# Side-chain changes in a minibinder against a Bacteroidota acyl-CoA thioester hydrolase

An exposed β-strand poses a particular chemical problem: its backbone offers hydrogen bonds that almost any other strand could satisfy, so a binder must draw its specificity from the side chains around it. The site on this Bacteroidota acyl-CoA thioester hydrolase combines such a strand with a neighbouring helix and loop, where hydrophobic, polar and charged groups lie close together.

Target sequence: MKFFESTLTVTKEHLDALNHVNNVVYVQWIQDIATKHWNAVAPKDFAEQYIWVVAAHHIYYKGESVLGDKLLLKTYIEDNHGVISNRKVEIYKNEKLILTANTEWCLLTIATKRPTRIPQEIKDLFVS

Starting design, a 64-residue minibinder: NKKKIDKEITAEKSGDEYTLTILVSDKYRPFELEQITESKDEFKRLISEAPELAEMAIEIVEKV

Modelled complex:
């Protein structure tokens, strides 16, 4: 699988005072689709041993969305270096790209709560 | 007093891009939220939302 997709519809709870989606919400959606992707591919024993935490978001806003917009979110792992997995997220409105993001996810072991090198078995979960 | 969280918010323009960066760190780990747009209007919205974005960044750091 080269990428993971999810859709959502903008509701009133997503909006700022100017009736556009609040940028805090976009950050949450970027994290949400990454979590959904991990939950879709990770075996139970990996989910019991490992947790992902965000080290950085690099977000490029290219457009805006408003109430009732139907958005398509796409995500994939671009590469892995040591303890960091570099994830790409794209958000589309009517086939128009309105946001891209590069997120650096750090892998921790639950037992130690410390960064750990990403095992090959985990890297293999995201390769099509 | 028990946990010190350092934060820094910067705003810059480089070419056609406006960037708002929020850096949050505690003793053990940094977190960076970098937001870029070519729209001056969107940049003004980012600046107005910076306190809320900073609170989100702090929560991200504190959860681990």

In the starting design, the binder's third strand pairs with the target strand from A55 to Y61, while the binder's helix lies across target residues between D16 and Q28. All structures and binding outcomes here are computational predictions, and none has been measured. Each variant is compared with the reference, the best design up to that point. Residues belong to the binder unless identified as the target's.

## 1. Q35L/E52G

With Q35L/E52G, predicted affinity is essentially unchanged, and the starting design remains the reference. On the pairing strand, leucine gives up glutamine's hydrogen bond to target Y61 but packs against both target I59 and Y61. In the helix, glycine loses the hydrogen bond to target N22 and most contact with target V24. The salt bridge from R45 to target D16 also disappears. Added hydrophobic packing may offset these losses.

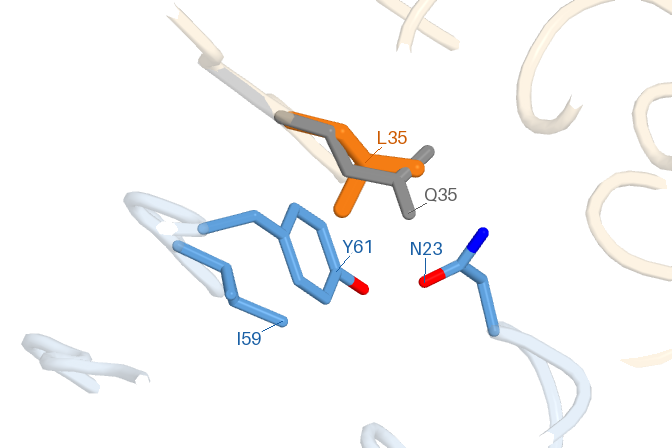
Q35L beside target N23, I59 and Y61, with the old side chain in gray, the new one in orange and target residues in blue. Here and below, any dashes link polar atoms that lie close in one sampled model; a bond that most other predictions lack is treated as absent in the text.

## 2. E42P/R45L

E42P/R45L lowers predicted affinity sharply and yields no reliable model of the complex. In the reference, E42 hydrogen-bonds to target N23, while R45 pairs with target D16, lies against target L18 and H20, and hydrogen-bonds to target H20 and the V21 backbone. Leucine cannot supply those polar interactions, and proline may disturb the helix, so either change could be responsible.

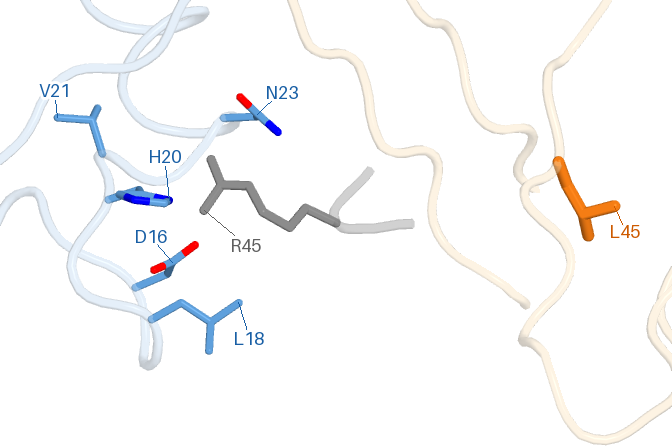
R45L near target D16, L18, H20, V21 and N23, with the variant laid onto the reference pose.

## 3. R29L/I36V/V64L

Predicted affinity falls with R29L/I36V/V64L. The loop residue R29 rests on target V53 and hydrogen-bonds to the target V54 backbone, whereas leucine only grazes target V53. V36 preserves the strand pairing and contact with target Y60, and the terminal L64 still meets target V53. The clearest loss is at position 29, although subtler packing differences at the other positions may matter as much.

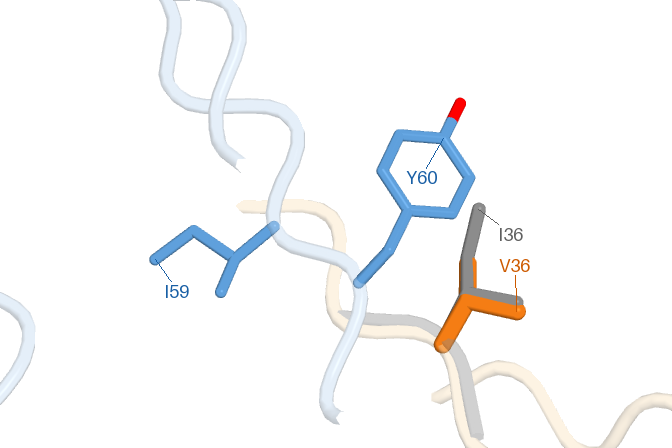
I36V beside target I59 and Y60.

## 4. Q35S/V64F

For Q35S/V64F, predicted affinity falls steeply, and the binder cannot be placed with confidence. Serine is probably too short to cover target Y61 as glutamine does, while phenylalanine may be too bulky for the place valine occupies against target V53. Without a dependable structure, both explanations remain conjecture.

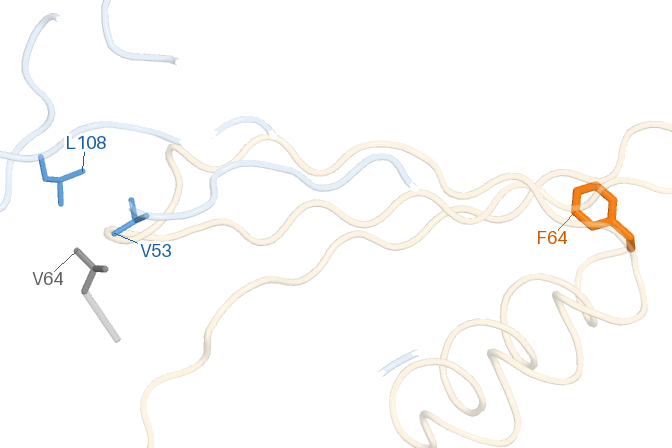
V64F near target V53 and L108, with the variant laid onto the reference pose.

## 5. I36L/E52N

I36L/E52N also brings a large fall in predicted affinity, with no trustworthy binding geometry. I36 pairs through its backbone with target I59 and Y61 and packs against target Y60. Leucine lacks the β-branching that favors an extended strand. Asparagine is shorter than E52, which reaches target N22 and V24, and is less suited to a helix. Either substitution could unsettle the interface.

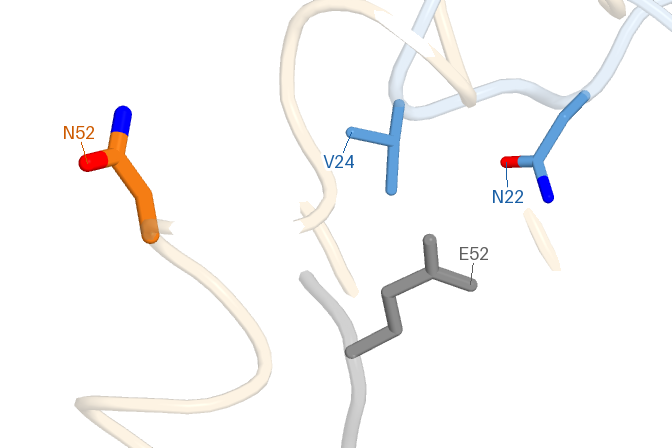
E52N near target N22 and V24, with the variant laid onto the reference pose.

## 6. Q35M/E49Q

Predicted affinity rises with Q35M/E49Q, and this variant becomes the reference. E49 places a negative charge close to target D16. Glutamine removes that repulsion and hydrogen-bonds to the aspartate, keeping the interactions with target N23 and adding a bond to its backbone. M35 trades a hydrogen bond for purely nonpolar contact with target Y61. Relief of the charge conflict is a persuasive explanation, but methionine may contribute too.

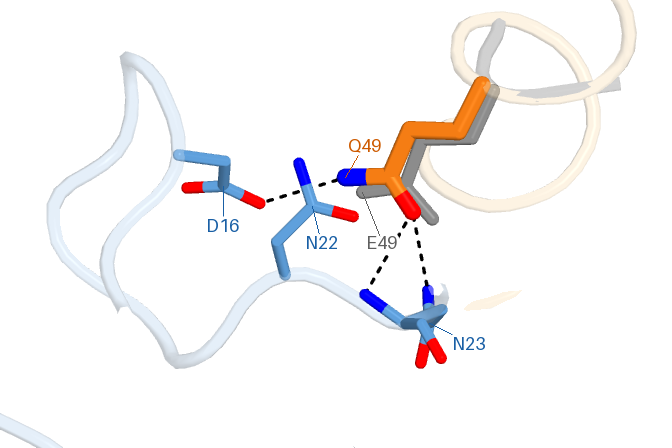
E49Q beside target D16, N22 and N23.

## 7. E8K/E42M

E8K/E42M leaves predicted affinity about level and is not carried forward. Position 8, on the first strand, makes no persistent target contact with either charge. M42 exchanges the hydrogen bond to target N23 for packing against target Y61 and E64. Meanwhile, R45 gains a salt bridge to target E64, and T37 bonds to the target Y61 backbone. Position 42 thus appears to accommodate either polar or hydrophobic contact.

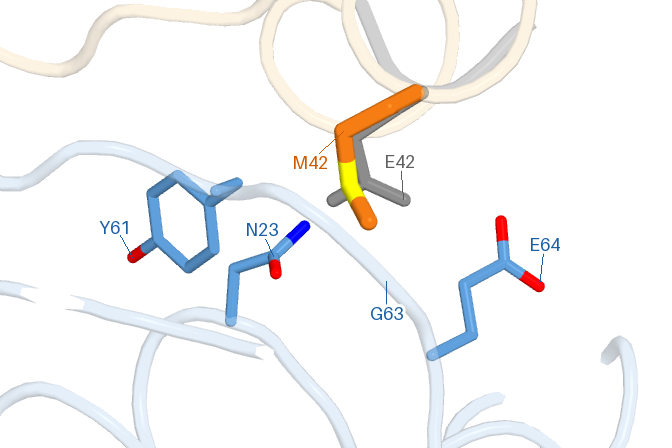
E42M among target N23, Y61, G63 and E64.

## 8. L33H/L46Q

Under L33H/L46Q, predicted affinity drops markedly. Histidine keeps the strand's contact with target H57 and also reaches target V27, but Q46 in the helix largely withdraws from target N23 and Y61. R45 loses its packing against target H20. Both changes put polar groups where leucines meet the target, and the cost of shielding them from water may outweigh the new contacts.

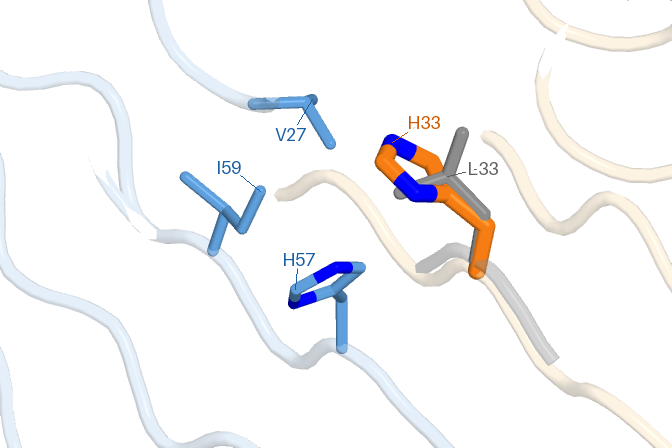
L33H beside target V27, H57 and I59.

## 9. R29V/L33T/Q49S

Predicted affinity falls a long way with R29V/L33T/Q49S. Valine loses the loop's hold on target V53 and V54, while threonine still touches target H57. Serine, apparently too short, makes none of glutamine's hydrogen bonds to target D16 and N23, and E52 loses its bond to target N22. Shortening all these side chains plausibly loosens the strand and helix together.

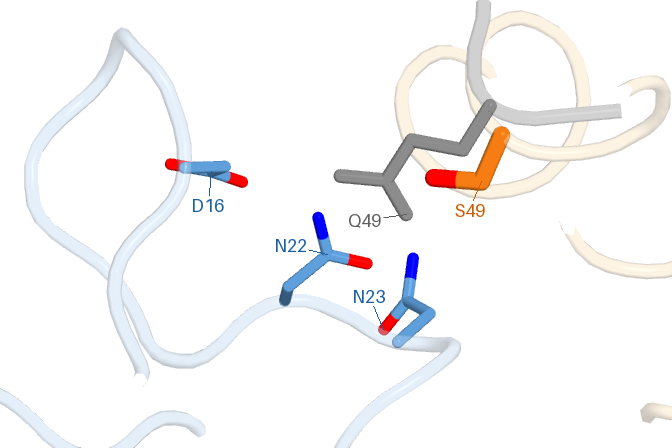
Q49S near target D16, N22 and N23.

## 10. F31Y/E52N

F31Y/E52N reduces predicted affinity. F31 spans the target strand from V54 to H57, but tyrosine retains only target V54 and H57. N52 loses the bond to target N22 and scarcely reaches target V24. R45 also shifts from target D16, H20 and V21 toward target E64. Both variants carrying E52N fare poorly, whereas the one with E52G holds level, which casts suspicion on asparagine without isolating it.

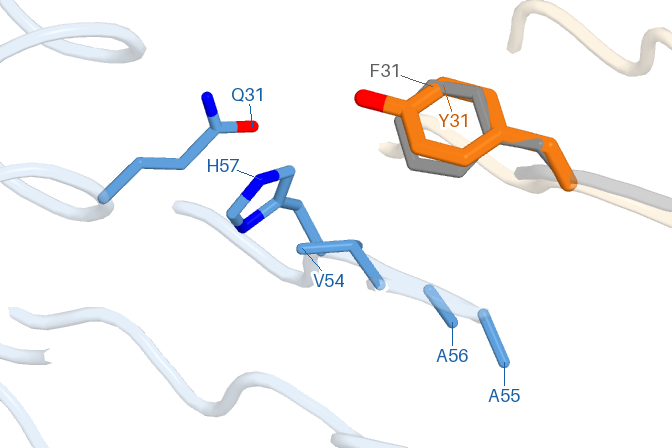
F31Y beside target Q31, V54, A55, A56 and H57.

## 11. M35V/R45P

A large fall in predicted affinity follows M35V/R45P. Valine maintains contact with target Y61, but proline forfeits arginine's salt bridge to target D16, packing against target L18 and H20, and bond to the target V21 backbone. E42 also loses its hydrogen bond to target N23. Proline removes a backbone donor from the helix as well, making it the likelier cause, though the shorter side chain at 35 may add to the loss.

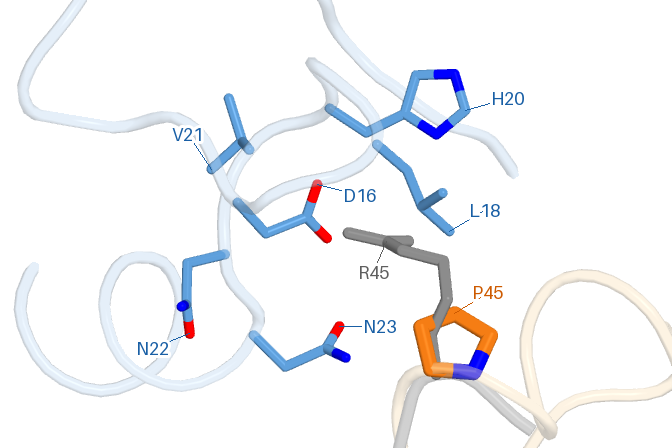
R45P near target D16, L18, H20, V21, N22 and N23.

## 12. R29G/P30K/L53V

With R29G/P30K/L53V, predicted affinity declines. Glycine abandons target V53 and V54, and lysine, like the proline it replaces, only brushes target A55. Binder V53 still meets target V24, but the nearby M56 loses target Q28. Greater flexibility at the start of the pairing strand and a smaller, less helix-favoring residue at 53 are both plausible costs.

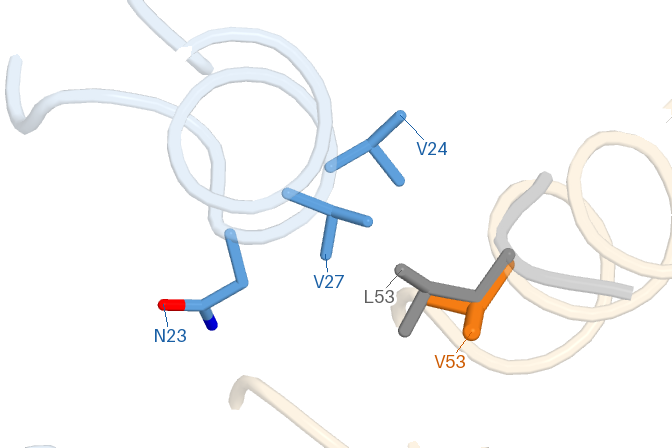
L53V beside target N23, V24 and V27.

## 13. E32K/I36V/L53Y

E32K/I36V/L53Y sends predicted affinity sharply down. The strand pairing survives at both 32 and 36, and lysine adds packing against target A56 and H58. Tyrosine extends from target V24 to N23, while Q49 loses its hydrogen bonds to target N23 and L46 loses target Y61. The bulky ring may displace these neighbours, so the new contacts could come at the expense of more useful ones.

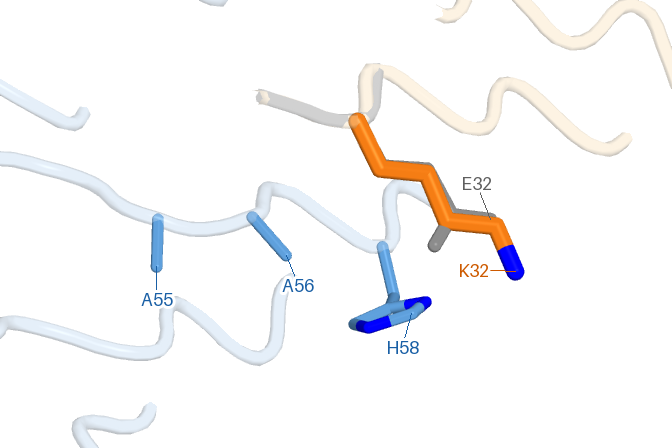
E32K beside target A55, A56 and H58.

## 14. L33F/L46I/I60Y

Predicted affinity is lower for L33F/L46I/I60Y. Phenylalanine adds target V27 to the contact with target H57, but I46 keeps only target Y61 and no longer covers target N23. Y60, near the end of the helix, loses isoleucine's faint contact with target Q31 and V54, and E52 releases target N22. Since every replacement is largely hydrophobic, shape probably matters here as well as polarity.

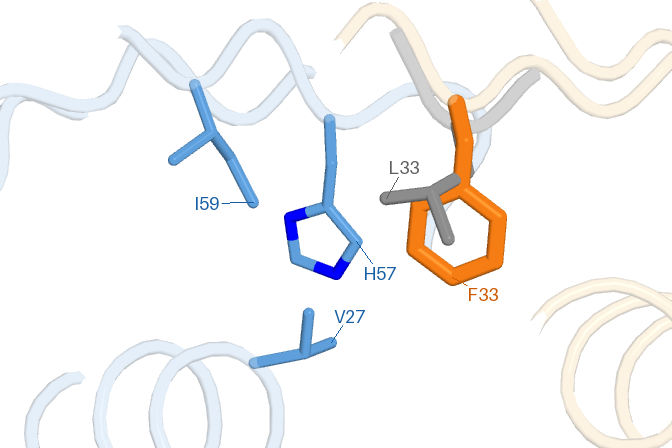
L33F beside target V27, H57 and I59.

## 15. R29K/L33Q/R45F

R29K/L33Q/R45F produces a steep fall in predicted affinity. Lysine makes no lasting contact with the target, and glutamine moves from target H57 to V27. Phenylalanine lies against target D16 and L18 but can neither balance the aspartate's charge nor bond to the target V21 backbone. Q49 also turns from target D16 to N22. The aspartate is left beside a nonpolar ring without these partners, a probable penalty.

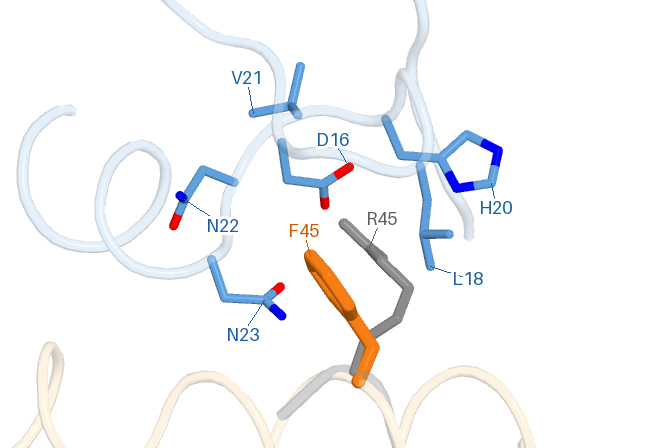
R45F beside target D16, L18, H20, V21, N22 and N23.

## 16. I36T/Q49N/E52G

Predicted affinity holds roughly steady with I36T/Q49N/E52G, and the reference stays. Threonine, β-branched like isoleucine, preserves the strand pairing and packing against target Y60. N49 bonds to target N22 instead of D16 and N23, and G52 makes little contact. R45 moves from target D16 to E64, while L33 gains target V27 and T37 the target Y61 backbone. The polar network evidently has a comparable alternative arrangement, or else threonine compensates for its losses.

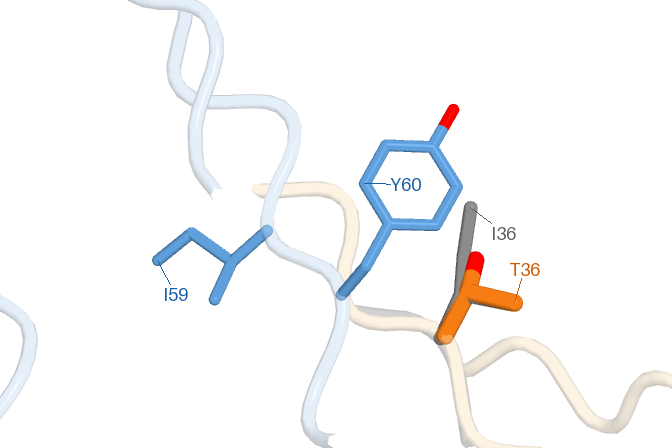
I36T beside target I59 and Y60.

## 17. R29K/M56E

R29K/M56E makes no appreciable difference to predicted affinity and is not retained. In the helix, glutamate gives up target V27 but still packs against target V24 and Q28, adding a hydrogen bond to the latter. L33 picks up target V27. Lysine again loses arginine's contacts, which suggests that they are dispensable and that their loss alone does not explain the earlier falls.

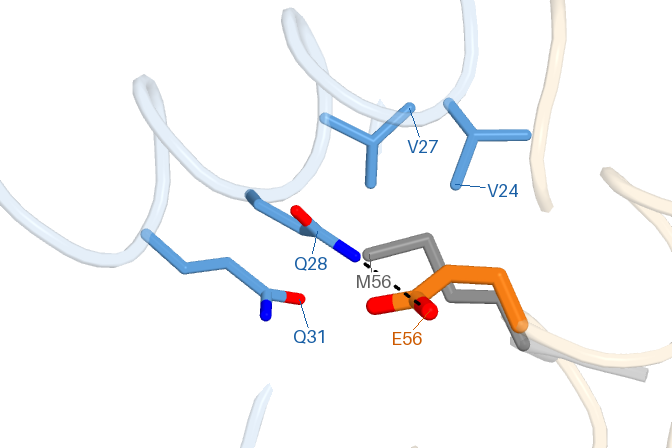
M56E beside target V24, V27, Q28 and Q31.

## 18. D16K/F31V/I36T

With D16K/F31V/I36T, predicted affinity rises, and the variant becomes the new reference. The binder's own loop position 16 has no stable target contact before or after. V31 only skims target V54 and A55, while I60 now packs against target V54. T36 keeps the strand pairing and contact with target Y60, and T37 bonds to the target Y61 backbone, as it also does in several weaker-scoring variants. A smaller residue at 31 may let the helix settle closer, but the contacts do not establish which change helps.

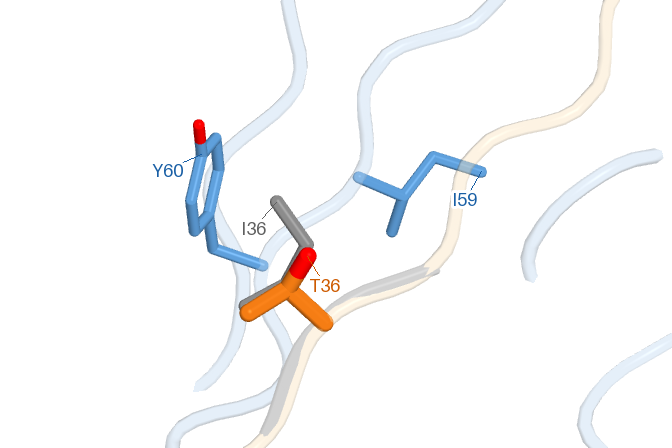
I36T alongside target I59 and Y60.

## 19. V31L/T37F

Predicted affinity falls heavily with V31L/T37F. Leucine packs more fully against target V54 and A55, but I60 loses target V54. At the other end of the strand, phenylalanine replaces threonine's bond to the target Y61 backbone with packing against target N23 and Y61. E42 and L46 lose their respective contacts with those same residues. Both larger side chains seem to compete with the helix for target surface.

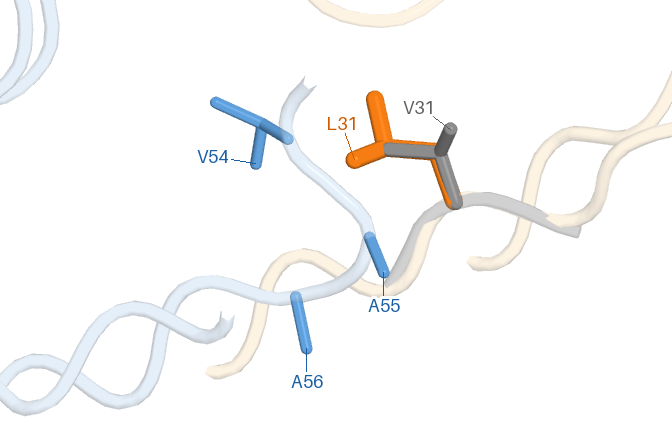
V31L beside target V54, A55 and A56.

## What the predictions favor at this site

The best design overall is variant 18, which carries D16K/F31V/Q35M/I36T/E49Q. Its predicted affinity exceeds that of the starting design, and its interface is modelled with confidence.

Final design: NKKKIDKEITAEKSGKEYTLTILVSDKYRPVELEMTTESKDEFKRLISQAPELAEMAIEIVEKV

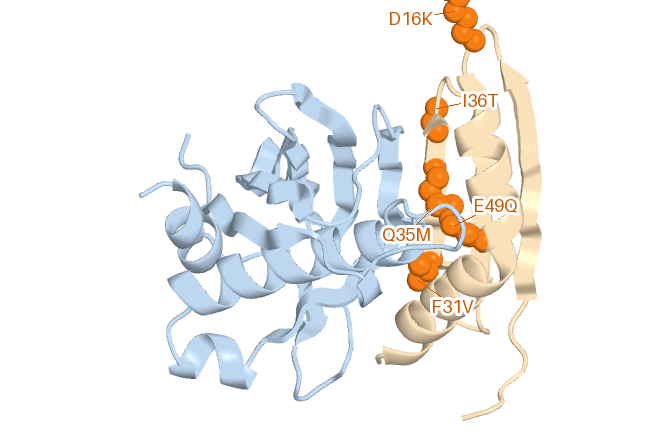
The final complex, with the target in pale blue, the binder in pale orange and side chains that differ from the start as orange spheres.

Because every variant combines changes, preferences at single positions remain inferences. The predictions favor an intact strand in which the backbones of positions 32, 34 and 36 pair with target A55, H57, I59 and Y61. Along it, they favor a small residue such as valine at 31, leucine at 33 against target H57, methionine or leucine at 35 against target I59 and Y61, and threonine at 36 and 37.

On the helix, they favor arginine at 45 facing the target loop around D16, and a neutral amide, preferably glutamine, at 49. Leucines at 46 and 53 cover target N23, Y61 and V24, while I60 and V64 reach target V54 and V53. Positions 29, 42, 52 and 56 each tolerate at least one substitute.

The predictions argue against an acid at 49 beside target D16, loss of arginine at 45, proline in the helix, polar residues at 33 or 46, and asparagine at 52. They also disfavor aromatic rings at 37, 53 and 64, where added bulk may crowd the side chains that already fit the target.